Engineer: The target is a YbjN domain-containing protein from Thermus: MLSMQKVVQDLSAFVKSQGWTIRLQKVDEDGDGIVAFSPKDGFNLTLMVSPEQDGLFFYILGGAYSSKEFAGLSLEALALAVTSKIKAAKCFTDNDGDLHFRIEGFTHDPATLPPILPRLVKVLDDATDIAAAFRLFRGLLGR

The starting nanobody, numbered sequentially along its chain, is: QVQLVESGGGLVQPGRSLRLSCAASGYTISYGYLAWYRQAPGKQRELVASIFPRGSTEYADSVKGRFTISRDNGKNTVYLQMNSLKPEDTAVYYCNVNGSEYWGQGTQVTVSS

Structure prediction before any mutation:
């Protein structure tokens, strides 16, 4: 039987072993789990895990980037371009027009998730750098 | 960046009701663990109610049966319906997403005869 308390406990222990800060860990009555953590100051991530019939579904995301930071660009075109250039992550816009990055996946063995977490964190960190580069490029052009 | 704006507080008599709202931007609340906390003067901030993405809820024992957390994903807004208010519910109420360290100003609820 998959114990979501154990899954979340193991994920949290792995996060701590990386020197990353835990902000919150919880499991609800349906077995949905959250580990909110910060690999570094100002870089806040949320890992959600849910039991599936044959394993685990997870998603991991950070905050959104305001549409104001990309004025003059097609955010849909940017999202598509970024999605085409990064591994594993989706880039999309929300109803407010803000830009998001999210990684989603399935595994039939929850023990496989902690070892890949540093790679997933790096993907999201790289996506943040890509977004920051576009903002800076826009600012330089606006001079 | 995530921004949360609480509203709907006020001064009310015991037994009355209030509905608090928390408007979110920079985060799609349907993917998040959403919570209301409160902090009375001289006390630590405490969890009042929370809701997971698939709809399960948790409540502090002191508010069970009186308070209801809910959300409107279309408006990206979290609510706290507070019924049968008591003087001990007096506090500043804050909403939070995913255990964020970012806290707004909150909304003051004062229950006094």
């Amino acid at each position: 039987m998959l114990s979501m308390q154990k899954v979340v406990q193991d994920l949290s222990a792995f996060v701590k072993s990386q020197g990353w800060t835990i902000r919150l860990q919880k499991v609800d009555e349906d077995g949905d789990g959250i580990v909110a953590f910060s690999p570094k100051d100002g870089f806040n991530l949320t890992l959600m895990v849910s039991p599936e019939q044959d394993g685990l579904f997870f998603y991991i995301l950070g905050g959104a980037y305001s549409s104001k930071e990309f004025a003059g660009l097609s955010l849909e075109a940017l999202a598509l371009a970024v999605t085409s250039k990064i591994k594993a992550a989706k880039c999309f816009t929300d109803n407010d027009g803000d830009l998001h990055f999210r990684i989603e996946g399935f595994t039939h063995d929850p023990a496989t998730l902690p070892p890949i977490l540093p790679r997933l964190v790096k993907v999201l960190d790289d996506a943040t750098d890509i977004a920051a580069a576009f903002r800076l490029f826009r600012g330089l052009l606006g001079r | 960046q995530v921004q949360l704006v609480e509203s709907g507080g006020g001064l009310v008599q015991p037994g009355r009701s209030l509905r608090l709202s928390c408007a979110a931007s920079g985060y799609t609340i349907s993917y998040g663990y959403l919570a209301w906390y409160r902090q009375a003067p001289g006390k630590q901030r405490e969890l009042v109610a929370s809701i997971f993405p698939r709809g399960s809820t948790e409540y502090a024992d002191s508010v069970k049966g009186r308070f209801t957390i809910s959300r409107d994903n279309g408006k990206n807004t979290v609510y706290l319906q507070m019924n049968s208010l008591k003087p001990e519910d007096t506090a500043v109420y804050y909403c939070n997403v995913n255990g964020s360290e970012y806290w707004g100003q909150g909304t003051q609820v004062t229950v006094s005869s």

How does it sit?

Analyst: It lies mainly against the target's strands. CDR1 reaches target Y59, L61 and R102, CDR2 covers the stretch from target K26 to I34, and CDR3 meets target R23 and T46. All structures and binding changes here are computed, not measured.

Engineer: The first step is Y31H. The tyrosine packs and hydrogen-bonds with target R102 and has a backbone hydrogen bond to target Y59. Is binding increased, decreased or unchanged?

Analyst: Decreased, in the prediction. Histidine keeps both bonds but loses the packing, perhaps because its ring is smaller. Binder G26 gains a backbone bond to target D96, while binder N98 loses its packing with target I34 and its bond to T46.

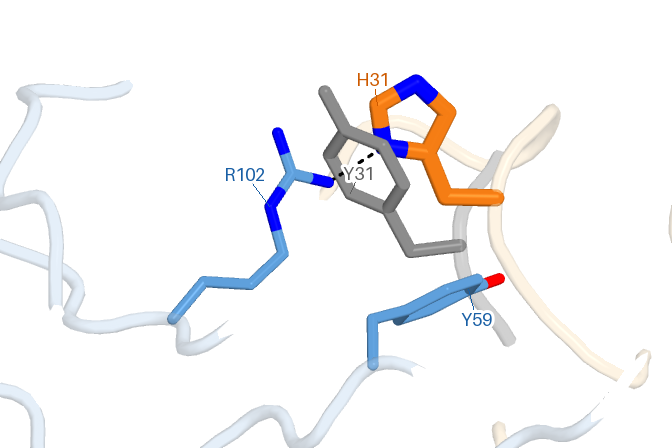
Y31H beside target Y59 and R102, with the old side chain gray, the new one orange and target residues blue. Throughout, dashed lines are the polar contacts of just the one model drawn; only those that persist from model to model count as bonds in the text.

Engineer: Binder G26 pairs backbones with target A64, and F52 rests against target K26, D28, D32 and I34. Tighter or looser after G26N/F52I?

Analyst: Much looser, as modelled, with no reliable placement. Losing the broad aromatic face may matter, but either substitution could be responsible.

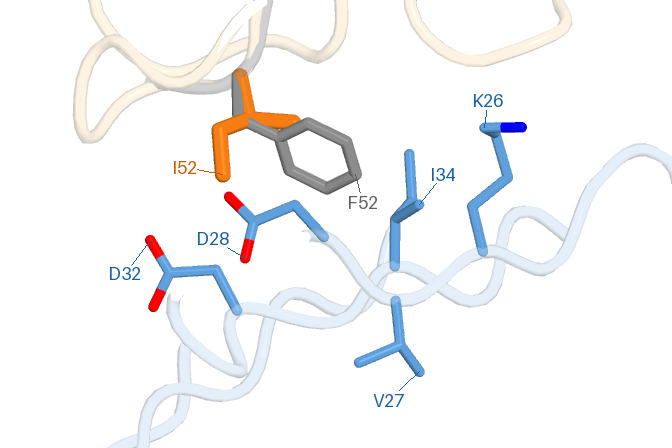
F52I laid onto the earlier pose, near target K26, V27, D28, D32 and I34.

Engineer: Binder N98 lies against target I34 and T46, hydrogen-bonds to the latter, and has a backbone bond to target R23. What is expected of N98G?

Analyst: Probably diminished binding. Glycine makes just a backbone bond to target T46, suggesting that this spot needs a side chain to fill it.

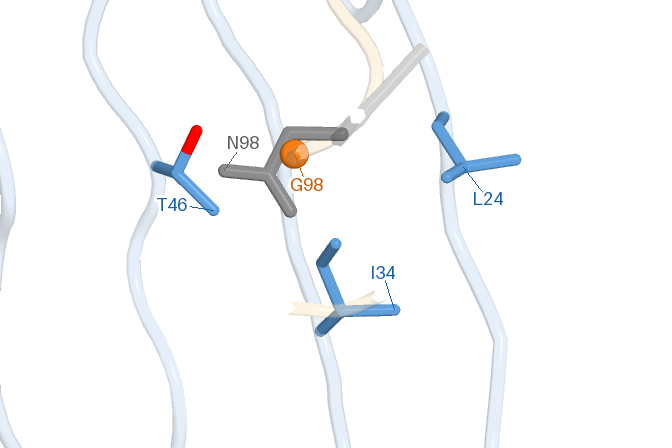
N98G with target L24, I34 and T46.

Engineer: Binder Y33 touches target L24 and shares target K26 and I34 with binder F52. How does Y33R/F52M rank against the running best?

Analyst: The running best, still the starting design, is predicted to bind far more strongly. The variant finds no convincing pose. Two rings disappear and a positive charge arrives near target K26, and either could hurt.

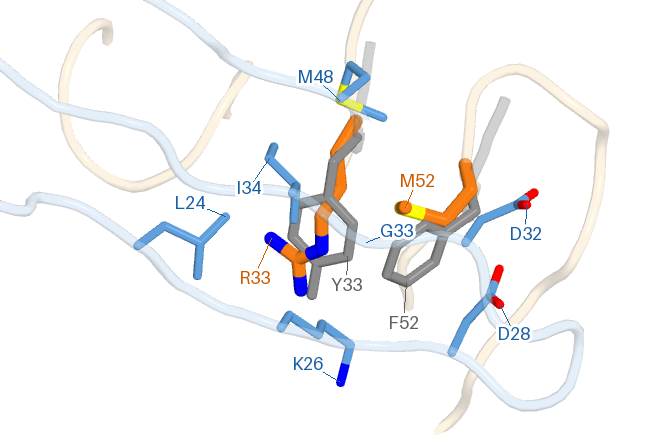
Y33R/F52M among target L24, K26, D28, D32, I34 and M48.

Engineer: Binder Y27 leans on target L61, and G99 has a backbone bond to target R23. How would you classify Y27F/G99Y?

Analyst: Predicted binding is greatly decreased, and the placement is uncertain. The missing hydroxyl or the bulk replacing glycine could be the cause; this step cannot separate them.

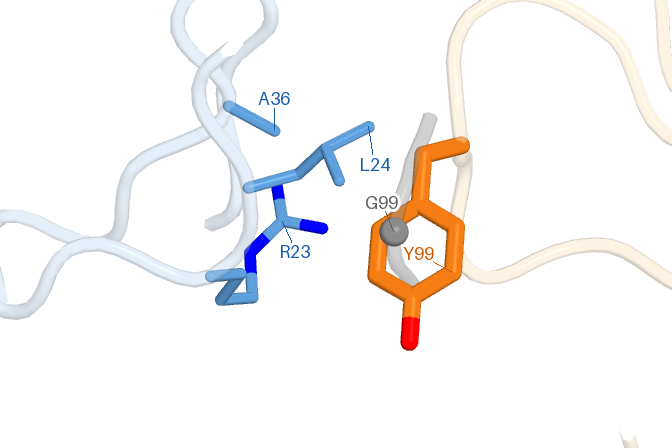
G99Y near target R23, L24 and A36.

Engineer: G26L/R54N replaces the glycine bonded to target A64 and the arginine that packs and forms a salt bridge with target D32. Tighter or looser?

Analyst: Far looser by prediction, with no dependable contacts to read. Asparagine cannot keep the charge pair, and leucine restricts the backbone more than glycine, so both are suspects.

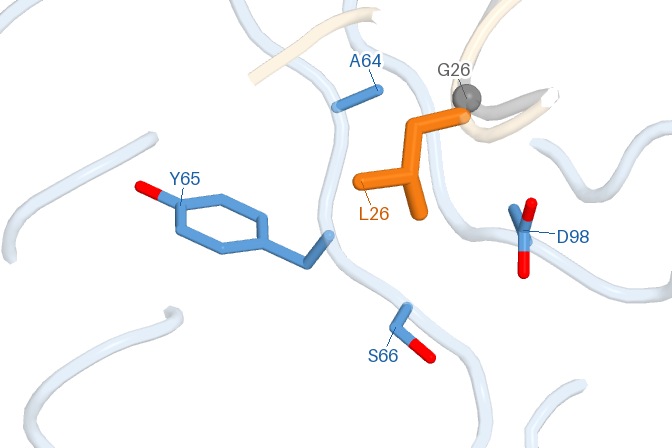
G26L with target A64, Y65, S66 and D98.

Engineer: What is the expected outcome of F52W, at the phenylalanine lying on target K26, D28, D32 and I34?

Analyst: Probably improved binding, and it becomes the running best. Tryptophan keeps those partners and adds target V27, G33 and M48, though binder S56 stops packing against target D28. The larger ring seems to cover this patch more fully.

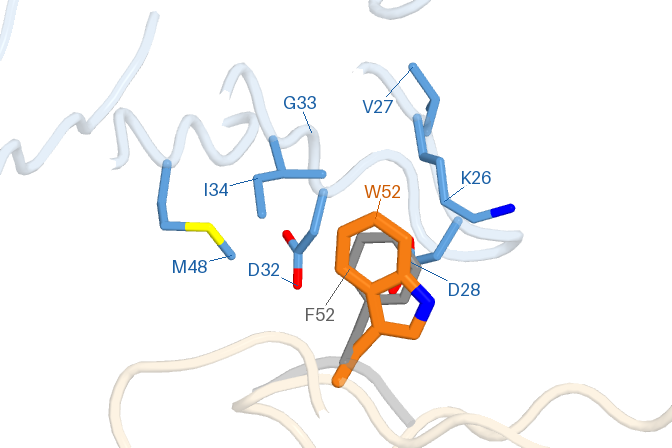
F52W among target K26, V27, D28, D32, G33, I34 and M48.

Engineer: In that design, binder T28 hydrogen-bonds to target H100. Which binds more strongly, T28K or the running best?

Analyst: Neither; the predictions look equivalent, so threonine stays. Lysine packs against target D94 and H100 and forms a salt bridge with target D96. Binder Y31 gains contact with target L61 but loses its bond to R102, so gains and losses may cancel.

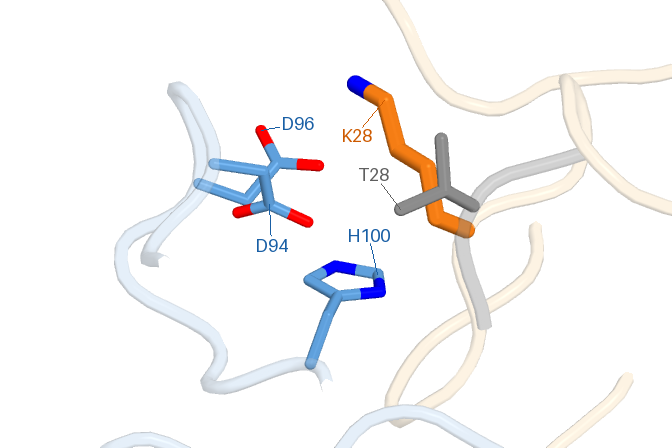
T28K beside target D94, D96 and H100.

Engineer: N98D changes the asparagine that meets target R23, I34 and T46. Increased, decreased or unchanged?

Analyst: Computed binding is increased, and N98D is carried forward. Aspartate makes the same contacts, and binder Y31 now packs against target L61. Its negative charge may suit nearby target R23, but no salt bridge appears, and the contacts do not fully explain the gain.

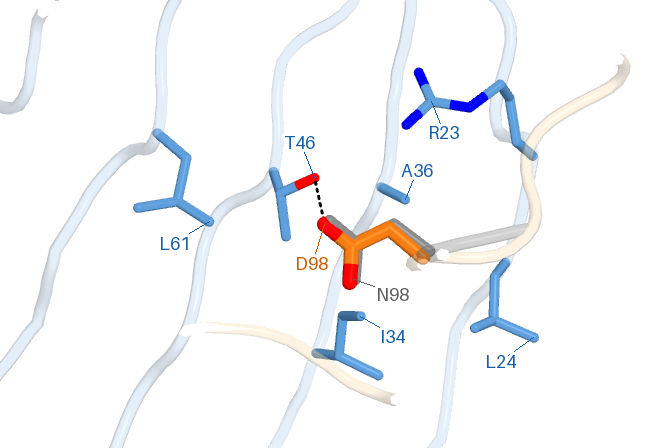
N98D with target R23, L24, I34, A36, T46 and L61.

Engineer: Binder T28 now only grazes target D94 and H100. Tighter or looser after T28A?

Analyst: Neither, really, in the model, so it is not kept. Alanine brushes the same residues, suggesting that threonine contributes little here.

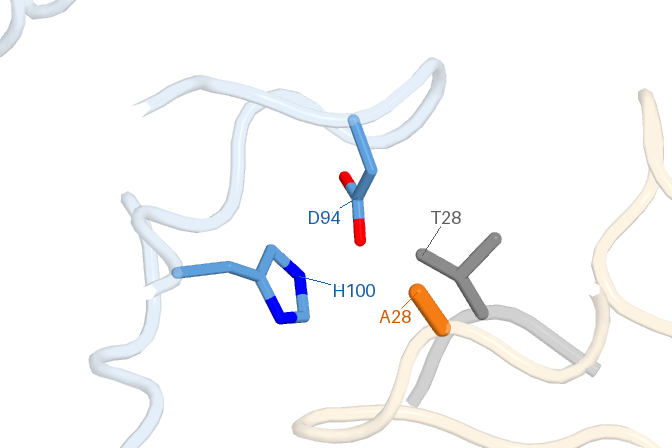
T28A near target D94 and H100.

Engineer: Binder Y102 has only slight contact with target N44. What should we expect from Y102F?

Analyst: Probably unchanged binding, and tyrosine stays. Phenylalanine is just as peripheral, so this hydroxyl looks dispensable.

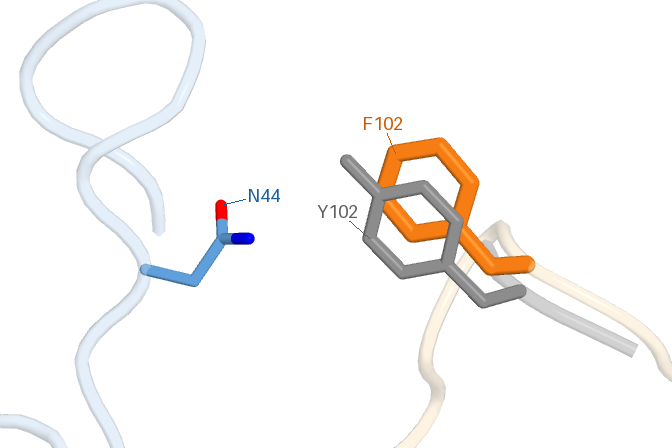
Y102F beside target N44.

Engineer: Binder W52 covers the patch around target I34 and M48, while S100 skims target R23. Rank W52L/S100A against the running best.

Analyst: The running best is predicted to be much stronger, and the variant has no trustworthy pose. Losing the large ring is the likelier cause, though it is not isolated.

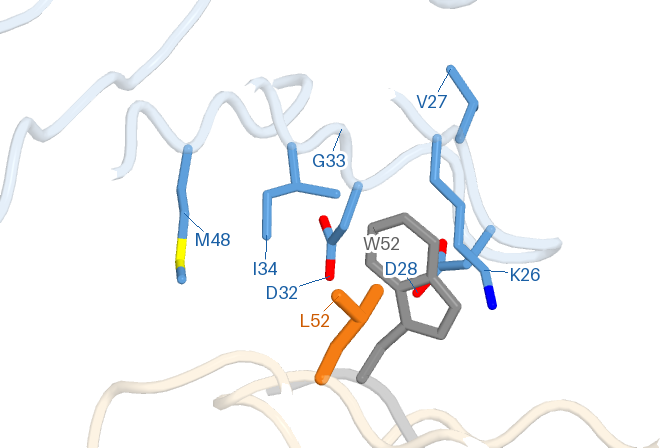
W52L among target K26, V27, D28, D32, G33, I34 and M48.

Engineer: How would you classify Y27F alone, at the tyrosine resting on target L61?

Analyst: Sharply decreased predicted binding. Phenylalanine holds no lasting target contact, and binder Y31 loses its backbone bond to target Y59. The hydroxyl may help position CDR1, although no bond to the target explains its role. This substitution could also account for the Y27F/G99Y result.

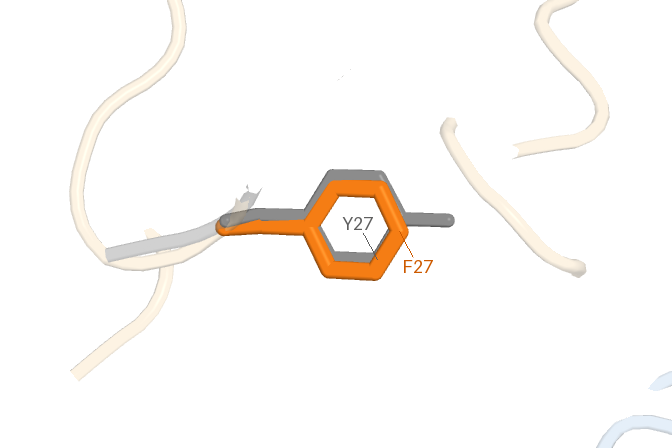
Y27F, with the old binder laid onto the new pose.

Engineer: Binder G26 now just brushes target A64, D98 and H100. Binder Y31 packs against target Y59, L61 and R102, with hydrogen bonds to Y59 and R102. Tighter or looser after G26K/Y31L?

Analyst: Tighter, as predicted, and both are kept. The lysine lies against target S66 and forms a salt bridge with target E69. Leucine retains the packing and the backbone bond, giving up the bond to target R102, while binder E101 gains one to target N44. Together with Y31H, this suggests that packing matters more than side-chain hydrogen bonding at binder position 31, but neither substitution can take sole credit.

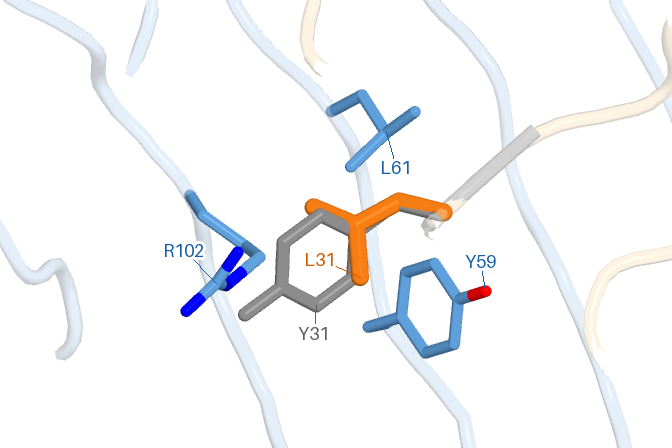
Y31L with target Y59, L61 and R102.

Engineer: Binder Y27 still touches target L61, and Y33 lies against target L24 and K26. Which is stronger, Y27H/Y33D or the running best?

Analyst: The running best, by a wide predicted margin. The variant cannot be placed with confidence. Smaller, more polar residues probably cover these nonpolar contacts poorly, though their separate effects are unknown.

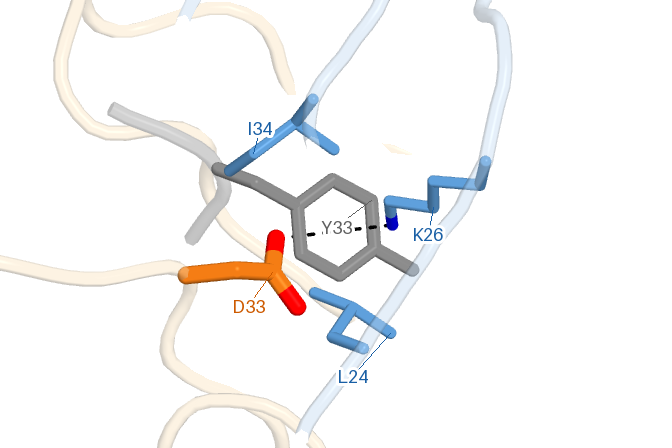
Y33D near target L24, K26 and I34.

Engineer: Which design comes out best overall?

Analyst: G26K/Y31L/F52W/N98D, which has a confidently modelled interface and is predicted to bind far better than the start: QVQLVESGGGLVQPGRSLRLSCAASKYTISLGYLAWYRQAPGKQRELVASIWPRGSTEYADSVKGRFTISRDNGKNTVYLQMNSLKPEDTAVYYCNVDGSEYWGQGTQVTVSS

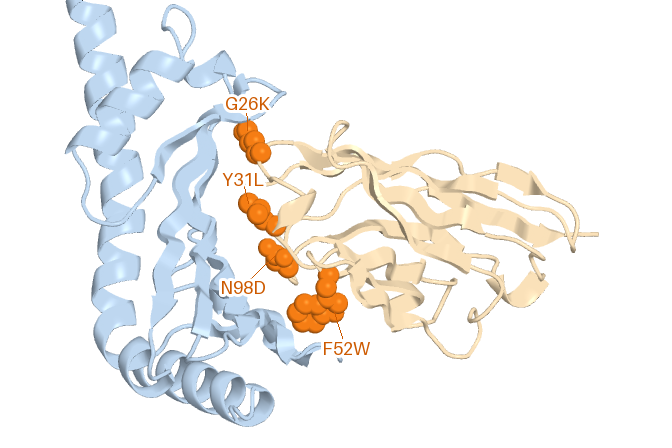
The final complex, with the target pale blue, the binder pale orange and side chains that differ from the start as orange spheres.

Engineer: What does this target want from a binder?

Analyst: The predictions favor tryptophan at binder position 52, spread over the patch around target I34 and M48, and aspartate at 98, against target T46 and near R23. In CDR1 they favor keeping Y27 and pairing lysine at 26, which reaches target E69, with hydrophobic leucine at 31. Binder Y33 supplies further packing, while R54 and E58 form salt bridges with target D32 and K26.

They argue against removing the hydroxyl at binder position 27, stripping the side chain at 98, or placing histidine at 31. Every variant without an aromatic ring at 33 or 52 also fares badly, though always with a second substitution. The changes tried at binder positions 28 and 102 make little predicted difference, even when one adds a salt bridge.